# Nanobody design review: a Flavobacterium GIN domain protein

The target was the auto-transporter adhesin head GIN domain-containing protein from Flavobacterium.

Target sequence: MDTSNLKNKTIFLFILILMGCKREYTCKEYVLSYNYTSLQIERINENEIKNLRFFVKRNDSIINKGHLEVIEKLSKNRTLVKFKFFKVDTIYKTDTIYLNLKNASHYITGTEEVCVETTVGAPFIKVYKIDGVEFTEGEGFLKN

Starting nanobody, numbered sequentially along the chain: EVQLVESGGGLVQAGGSLRLSCVASGITLENDILAWYRQPPGNERDWVATIFGTLKLYADSVKGRFTVSRDNAKNTLYLQMNSLEPEDTATYYCWDFDDEIWGQGTLVTVSS

Here is the predicted structure of the unmutated complex.
């Protein structure tokens, strides 16, 4: 069935540990340019992806909408995509992005940047939750 | 001409039911992000429900009592309102987020 949820949480924690962090902290509970945020889609072709739509709910308001753009095909069953918003907007940790695929619906919450101090600087990592399961950006996937 | 026209409002006693309709012309509602909002007298417009494909979302104040639906053949959005309370008194508007258009509104008055 679906064991990827446990692996994804473990991968996030493992990445932070491997960076040799002496300090981890949330530095932003938002992402300024969510248009550059990526995730994967399972079992859907490129022509179907461009017809997929999402909207953003903040509190009790719909504040934005958009579609997904293909970045690259990773395998026969997986395609890397990014968000393309109708308006360029900031996405907060408490915002919800609702997406409909052909055979499934998903929601994304918990968008934030986690800052990690290392000897090579202070990089940040984007994270989000898909259907309540946390992922590092690019590693999340939508099942069709 | 593109427009949304709400209907079905009226006076109803508490505990009663009412079905609102929102008929679109000049556009197709299928697969649009559609919503119902309401504006109580003297107050701001509040979100009530959203329908997007098979996804239906409701404000906490109406969950279990209201149902949003769509008839693509009739190009019509519906709001079924059951167990109405005086606090449900408002002008109800339909909204098509994709085309960014509002209807003119239909008044619902719930008497005790």
């Amino acid at each position: 069935m679906d064991t990827s949820n446990l692996k994804n949480k473990t991968i996030f924690l493992f990445i932070l540990i491997l960076m040799g962090c002496k300090r981890e902290y949330t530095c932003k509970e938002y992402v300024l340019s969510y248009n550059y945020t990526s995730l994967q889609i399972e079992r859907i072709n490129e022509n179907e992806i461009k017809n997929l739509r999402f909207f953003v709910k903040r509190n009790d308001s719909i504040i934005n909408k958009g579609h997904l753009e293909v970045i690259e095909k990773l395998s026969k069953n997986r395609t890397l995509v990014k968000f393309k918003f109708f308006k360029v907007d900031t996405i907060y940790k408490t915002d919800t992005i609702y997406l409909n695929l052909k055979n499934a619906s998903h929601y994304i919450t918990g968008t934030e940047e986690v800052c990690v101090e290392t000897t090579v600087g202070a990089p940040f990592i984007k994270v989000y939750k898909i259907d309540g399961v946390e992922f590092t950006e690019g590693e999340g996937f939508l099942k069709n | 001409e593109v427009q949304l026209v709400e209907s079905g409002g009226g006076l109803v006693q508490a505990g009663g039911s009412l079905r609102l309709s929102c008929v679109a012309s000049g556009i197709t509602l299928e697969n649009d992000i559609l919503a119902w909002y309401r504006q109580p007298p003297g107050n701001e417009r509040d979100w009530v429900a959203t329908i997007f494909g098979t996804l239906k979302l409701y404000a906490d104040s109406v969950k279990g009592r209201f149902t949003v639906s769509r008839d693509n053949a009739k190009n019509t959005l519906y709001l079924q309102m059951n167990s109405l309370e005086p606090e449900d008194t408002a002008t109800y508007y339909c909204w098509d987020f994709d085309d960014e258009i509002w209807g003119q509104g239909t008044l619902v008055t719930v008497s005790s």

All structures and binding effects described here were predicted by a model, and none was measured experimentally.

## Trial 1

Leu55Ile and Trp95Tyr in the binder left predicted binding about unchanged. In CDR2, Ile55 kept leucine's contacts with target Phe55 and Tyr98 and also reached Asn100 and Ser105. Neither residue at CDR3 position 95 touched the target consistently. Binder Asp60 came close to target Asp60, and their like charges may have offset the added packing. The starting design remained the running best.

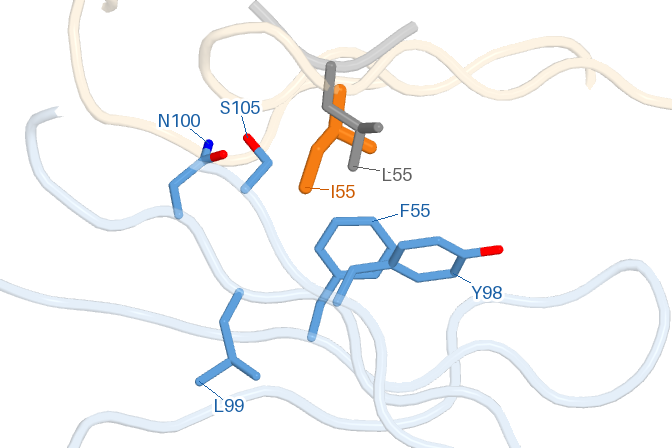
Leu55Ile near target Phe55, Tyr98, Asn100 and Ser105, with the old side chain gray, the new one orange and target residues blue. Only one of the repeated predictions is pictured each time, with dashes for its possible hydrogen bonds; a bond that most other predictions lack is treated as absent in the text.

## Trial 2

With Leu55Met and Phe97Tyr, the design was about as likely to bind as the start, by the model. Met55 retained target Tyr98 but exchanged Phe55 for Ser105. In CDR3, Tyr97 preserved the packing against target Ile62, Asn64 and Lys65 and the backbone hydrogen bond to Lys65, adding a hydrogen bond to the Asn64 backbone. The similar ring appeared to be tolerated, but neither edit was kept.

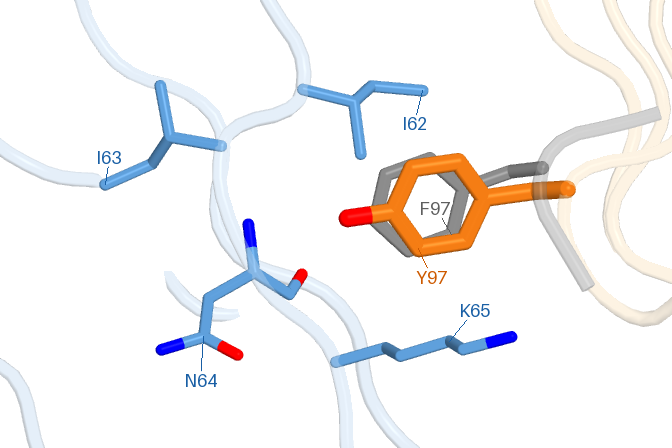
Phe97Tyr beside target Ile62, Ile63, Asn64 and Lys65.

## Trial 3

Ile33Leu and Leu55Ile improved predicted binding and became part of the running best. In CDR1, Ile33 had touched only target Phe55, whereas Leu33 also reached Ile62 and Lys65. Ile55 stayed against target Phe55, leaving Tyr98 for Phe54 and Asn100.

Elsewhere, binder Phe97 gained target Phe86, and binder Phe52 traded target Asn100 for Lys65. Binder Thr54 took over backbone hydrogen bonding to target Asn100, while binder Asn31 lost its bond to target Arg53. Since Leu55Ile had brought no gain in trial 1, leucine's wider nonpolar reach at position 33 was a plausible contributor, although neither edit was tested alone.

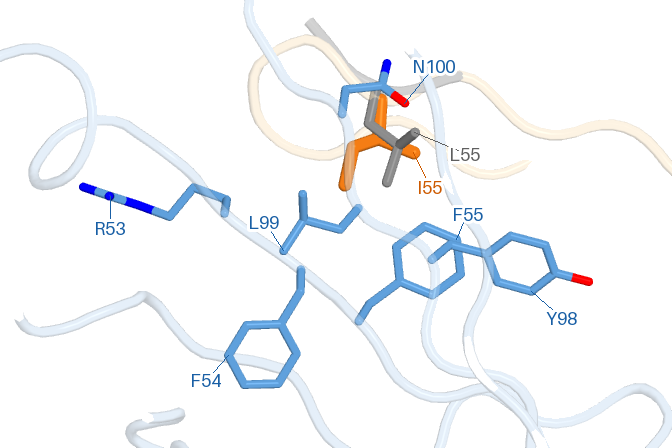
Leu55Ile near target Phe54, Phe55, Tyr98 and Asn100, with the old binder overlaid on the new pose.

## Trial 4

Trp95Ile and Phe97Leu made no appreciable difference to predicted binding and were dropped. Ile95 lost the contact that Trp95 now made with target Ile62. Phe97 had lain against target Ile62 through Lys65, Phe86 and Lys87, but Leu97 made only a backbone hydrogen bond to Lys65. The pose shifted, taking binder Leu33 off target Ile62 and Lys65. Backbone hydrogen bonds returned from binder Asn31 to target Arg53 and from binder Phe52 to target Asn100, perhaps compensating for the lost packing.

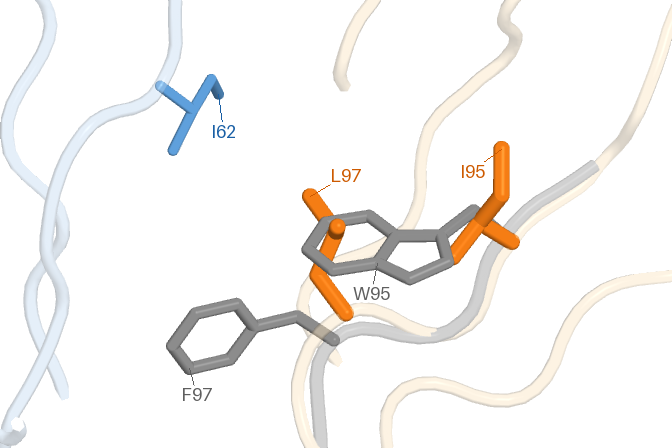
Phe97Leu and Trp95Ile near target Ile62, with the old binder overlaid on the new pose.

## Trial 5

Phe52Gln, Leu57Arg and Phe97His greatly reduced predicted binding and were discarded. The model could not place this variant reliably. Previously, CDR2 Phe52 had contacted target Arg53, Phe54, Phe55 and Lys65, and binder Leu57 had rested on target Phe55 and Tyr98. Making both positions and Phe97 more polar probably removed hydrophobic packing, though the loss could not be assigned to one edit.

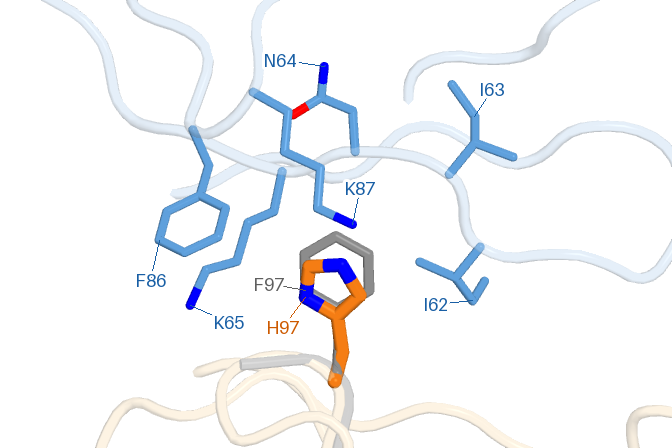
Phe97His overlaid on the earlier pose, beside target Ile62 through Lys65, Phe86 and Lys87.

## Trial 6

Leu33Val, Leu34Gly and Ile55Leu made the design less likely to bind, by the model, and the running best stood. No dependable pose emerged. Valine may have been too short to span target Phe55, Ile62 and Lys65 as Leu33 had. Binder Leu34 had no stable target contact, but glycine there could have loosened the fold. Ile55Leu reshaped a side chain that had met target Phe54, Phe55 and Asn100.

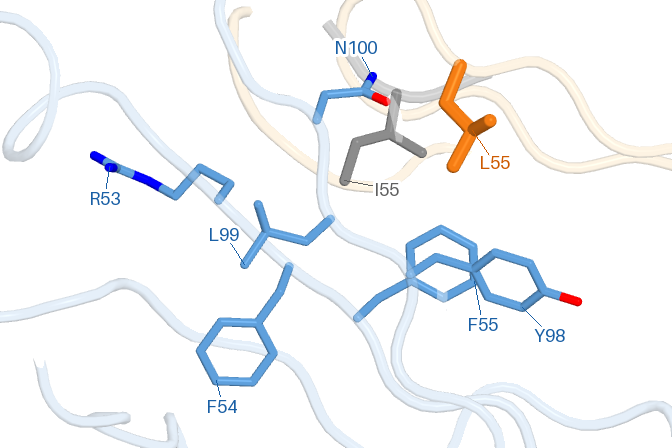
Ile55Leu near target Arg53 through Phe55 and Tyr98 through Asn100.

## Trial 7

Asn31Asp and Lys56Thr improved predicted binding, and both were carried forward. The contacts did not explain the gain: binder position 31 only grazed target Lys65 before and after, and position 56 made no lasting contact in either form. Both edits lowered the binder's net charge, which may have suited a site containing target Arg53, Lys57, Lys65 and Lys87.

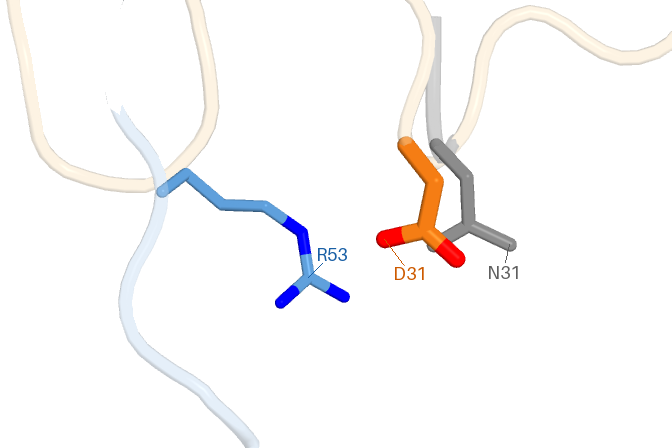
Asn31Asp shown with target Arg53.

## Trial 8

After Ile55Leu and Phe97Gln, predicted binding was sharply reduced, so neither edit was retained. In the running best, Ile55 touched target Phe54, Phe55 and Tyr98 through Asn100, while Phe97 covered the patch around target Ile62 and Phe86. The variant's placement was uncertain. Replacing a broad ring with a flexible amide may have cost packing that the rest of this binder could not replace.

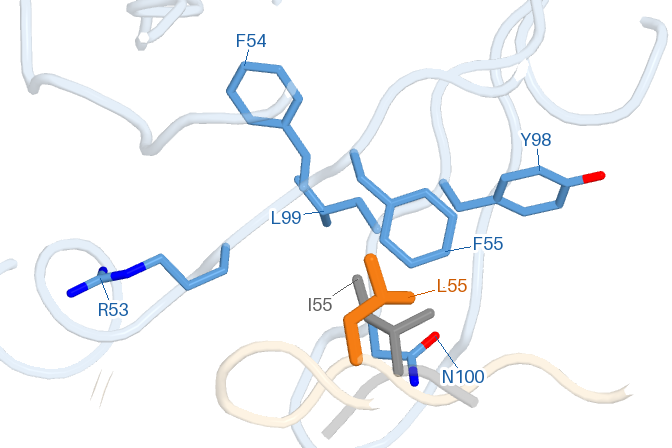
Ile55Leu beside target Phe54, Phe55, Tyr98, Leu99 and Asn100.

## Trial 9

Thr50Ile and Phe97Leu left the design far less likely to bind, by the model, and were dropped. No reliable complex was predicted. Thr50 in CDR2 had sat against target Phe55, where the larger isoleucine might have crowded the interface. Phe97Leu had been tolerated in trial 4, so the lost ring was not a sufficient explanation by itself.

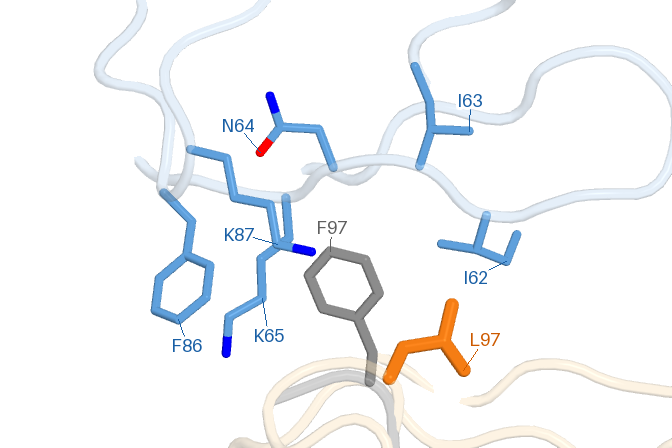
Phe97Leu overlaid on the earlier pose, near target Ile62 through Lys65, Phe86 and Lys87.

## Trial 10

With Leu57Tyr and Phe97Gln, predicted binding was essentially unchanged, and the running best stayed. Gln97 retained only target Ile62 from phenylalanine's patch. Tyr57, however, kept target Phe55 and Tyr98, added Leu99 and Asn100, and hydrogen bonded to the backbones of Arg53, Tyr98 and Asn100.

In the framework, binder Tyr37 gained a hydrogen bond to the target Asp60 backbone, although binder Asp46 approached that same acidic residue. Binder Trp47 gained target Phe55, while binder Phe52 lost target Phe54 and Phe55. Given the large drop with Gln97 in trial 8, the new CDR2 interactions may have compensated for diminished CDR3 packing.

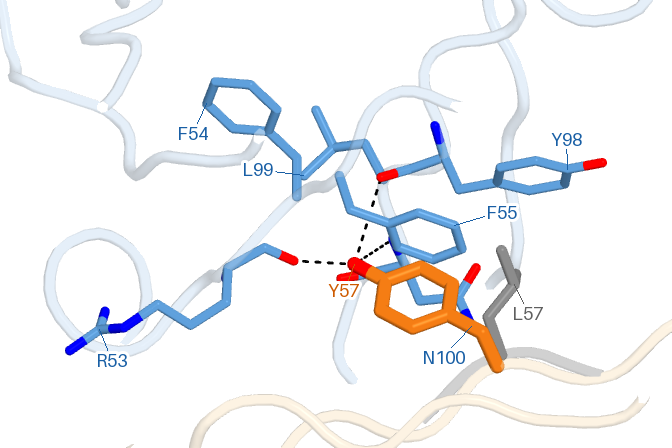
Leu57Tyr near target Arg53, Phe55, Tyr98 and Asn100, with the old binder overlaid on the new pose.

## Trial 11

Phe52Trp and Phe97Glu strongly reduced predicted binding and were not kept. The model gave no trustworthy pose. Tryptophan may have been too bulky among target Arg53, Phe54, Phe55 and Lys65. Glutamate would have put a charge against target Ile62 and Phe86, a cost that the neighboring lysines might not have repaid.

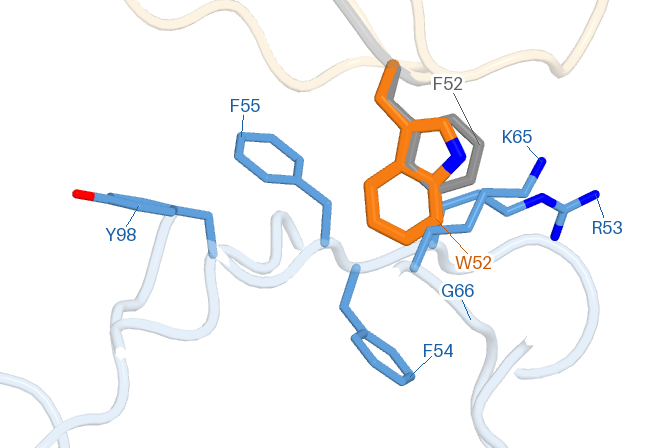
Phe52Trp overlaid on the earlier pose, beside target Arg53, Phe54, Phe55 and Lys65.

## Trial 12

The variant with Asp32Met, Ile55Tyr and Phe97Ser was much less likely to bind, by the model, and was discarded. Its contacts could not be established. Binder Asp32 had only brushed target Lys65, but its charge may have been useful. Tyr55 could have crowded the target strands, while Ser97 was probably too small to cover phenylalanine's patch.

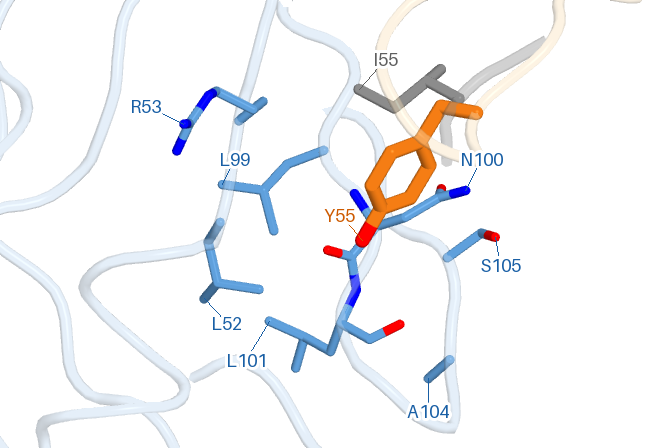
Ile55Tyr overlaid on the earlier pose, near target Arg53, Leu99, Asn100 and Ser105.

## Trial 13

Asp32Ile and Phe97Leu reduced predicted binding, leaving the running best in place. Ile32 lost the marginal contact with target Lys65. Leu97 made a backbone hydrogen bond to that lysine but packed only against target Ile62, and binder Thr54 lost its backbone bond to target Asn100. Both the smaller packing surface and the missing negative charge could have contributed.

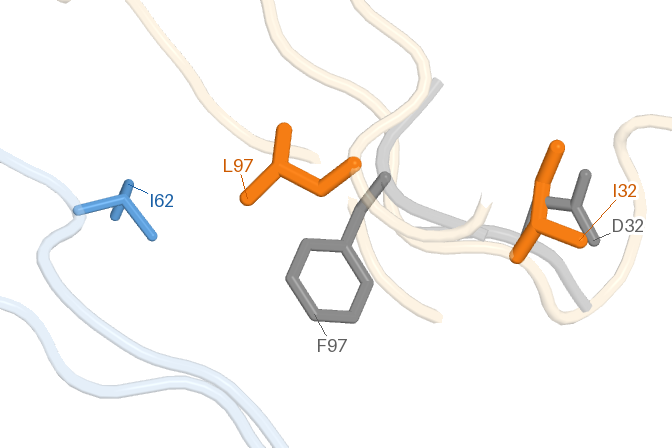
Phe97Leu and Asp32Ile with target Ile62, the old binder overlaid on the new pose.

## Trial 14

Leu29Ile, Ile55Leu and Leu57Val greatly improved predicted binding, and all three entered the running best. Binder position 29 had no persistent target contact before or after. Leu55 kept target Phe54, Phe55, Leu99 and Asn100 but released Tyr98, while the smaller Val57 still met target Phe55 and Tyr98.

Binder Thr50 gained target Ile62, and binder Tyr37 hydrogen bonded to the target Asp60 backbone. Against this, binder Asp46 neared target Asp60, binder Phe52 left target Phe55, and binder Thr54 lost its bond to target Asn100. The reshaped CDR2 may have let the framework settle closer, although the contacts did not fully explain so large a gain.

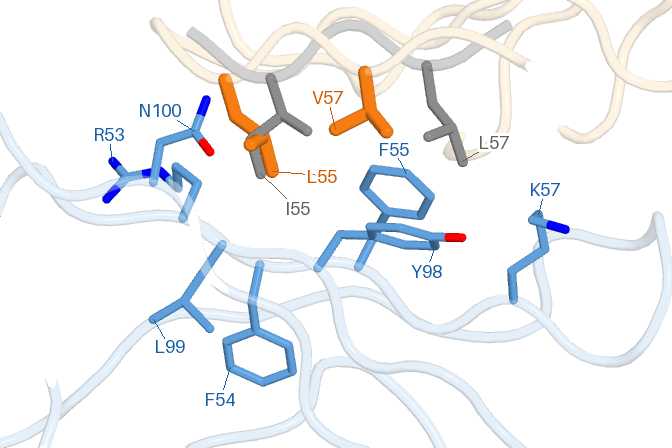
Ile55Leu and Leu57Val beside target Phe54, Phe55 and Tyr98 through Asn100.

## Trial 15

Phe52Leu and Leu55Ile greatly reduced predicted binding and were dropped. The contacts offered little explanation. Leu52 kept target Arg53, Phe54 and Lys65 and added Phe55, Ile55 regained target Tyr98, and binder Thr54 recovered its bond to target Asn100. An aromatic ring at position 52 may have suited the arginine and lysine better, or Ile55 may have fitted poorly alongside Val57.

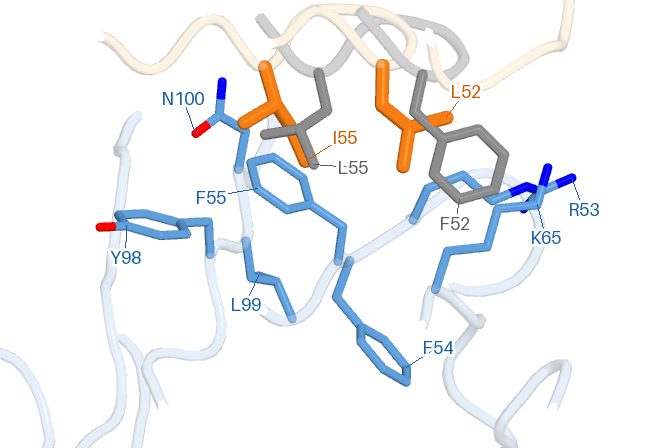
Leu55Ile and Phe52Leu near target Arg53, Phe54, Phe55, Lys65 and Tyr98.

## The final design

The best design came from trial 14 and was far more likely to bind than the start, by the model, with a confidently predicted interface. It carried Leu29Ile, Asn31Asp, Ile33Leu, Lys56Thr and Leu57Val, and position 55 had returned to leucine.

Final sequence: EVQLVESGGGLVQAGGSLRLSCVASGITIEDDLLAWYRQPPGNERDWVATIFGTLTVYADSVKGRFTVSRDNAKNTLYLQMNSLEPEDTATYYCWDFDDEIWGQGTLVTVSS

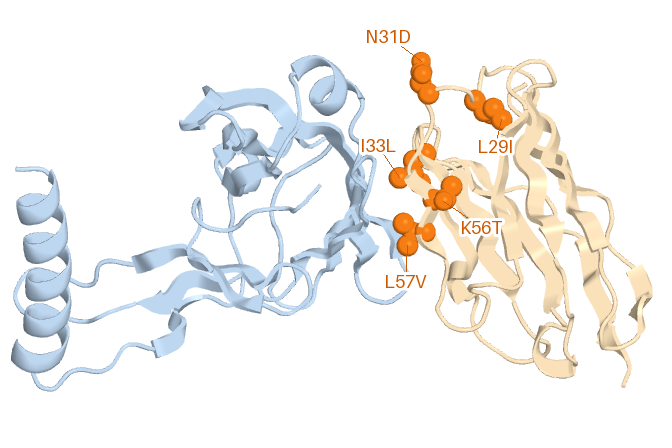
The final complex, with the target pale blue, the binder pale orange and side chains that differ from the start as orange spheres.

## What the target wants from a binder

The predictions favored hydrophobic packing across the target's strands. Binder Leu55 and Val57 supplied compact aliphatic side chains around target Phe55, and binder Leu33 bridged target Phe55, Ile62 and Lys65. The choice between leucine and isoleucine at position 55 could not be separated from the accompanying edits.

Phenylalanine was favored at binder position 52, against target Arg53, Phe54 and Lys65, and at position 97, across target Ile62 through Lys65, Phe86 and Lys87. Binder Thr50 and Trp95 added packing on target Ile62, while framework Tyr37 and Trp47 engaged target Asp60. Negative charge appeared to suit the rim, where binder Asp98 and Glu100 formed salt bridges with target Lys65 and Lys87, respectively.

The predictions argued against replacing binder Phe52, since every such variant fared far worse. Replacing Phe97 never accompanied a gain, and small or polar residues there came with large losses, except glutamine paired with Tyr57. Every trial combined edits, so these preferences remained inferences, and additional contacts alone did not guarantee better predicted binding.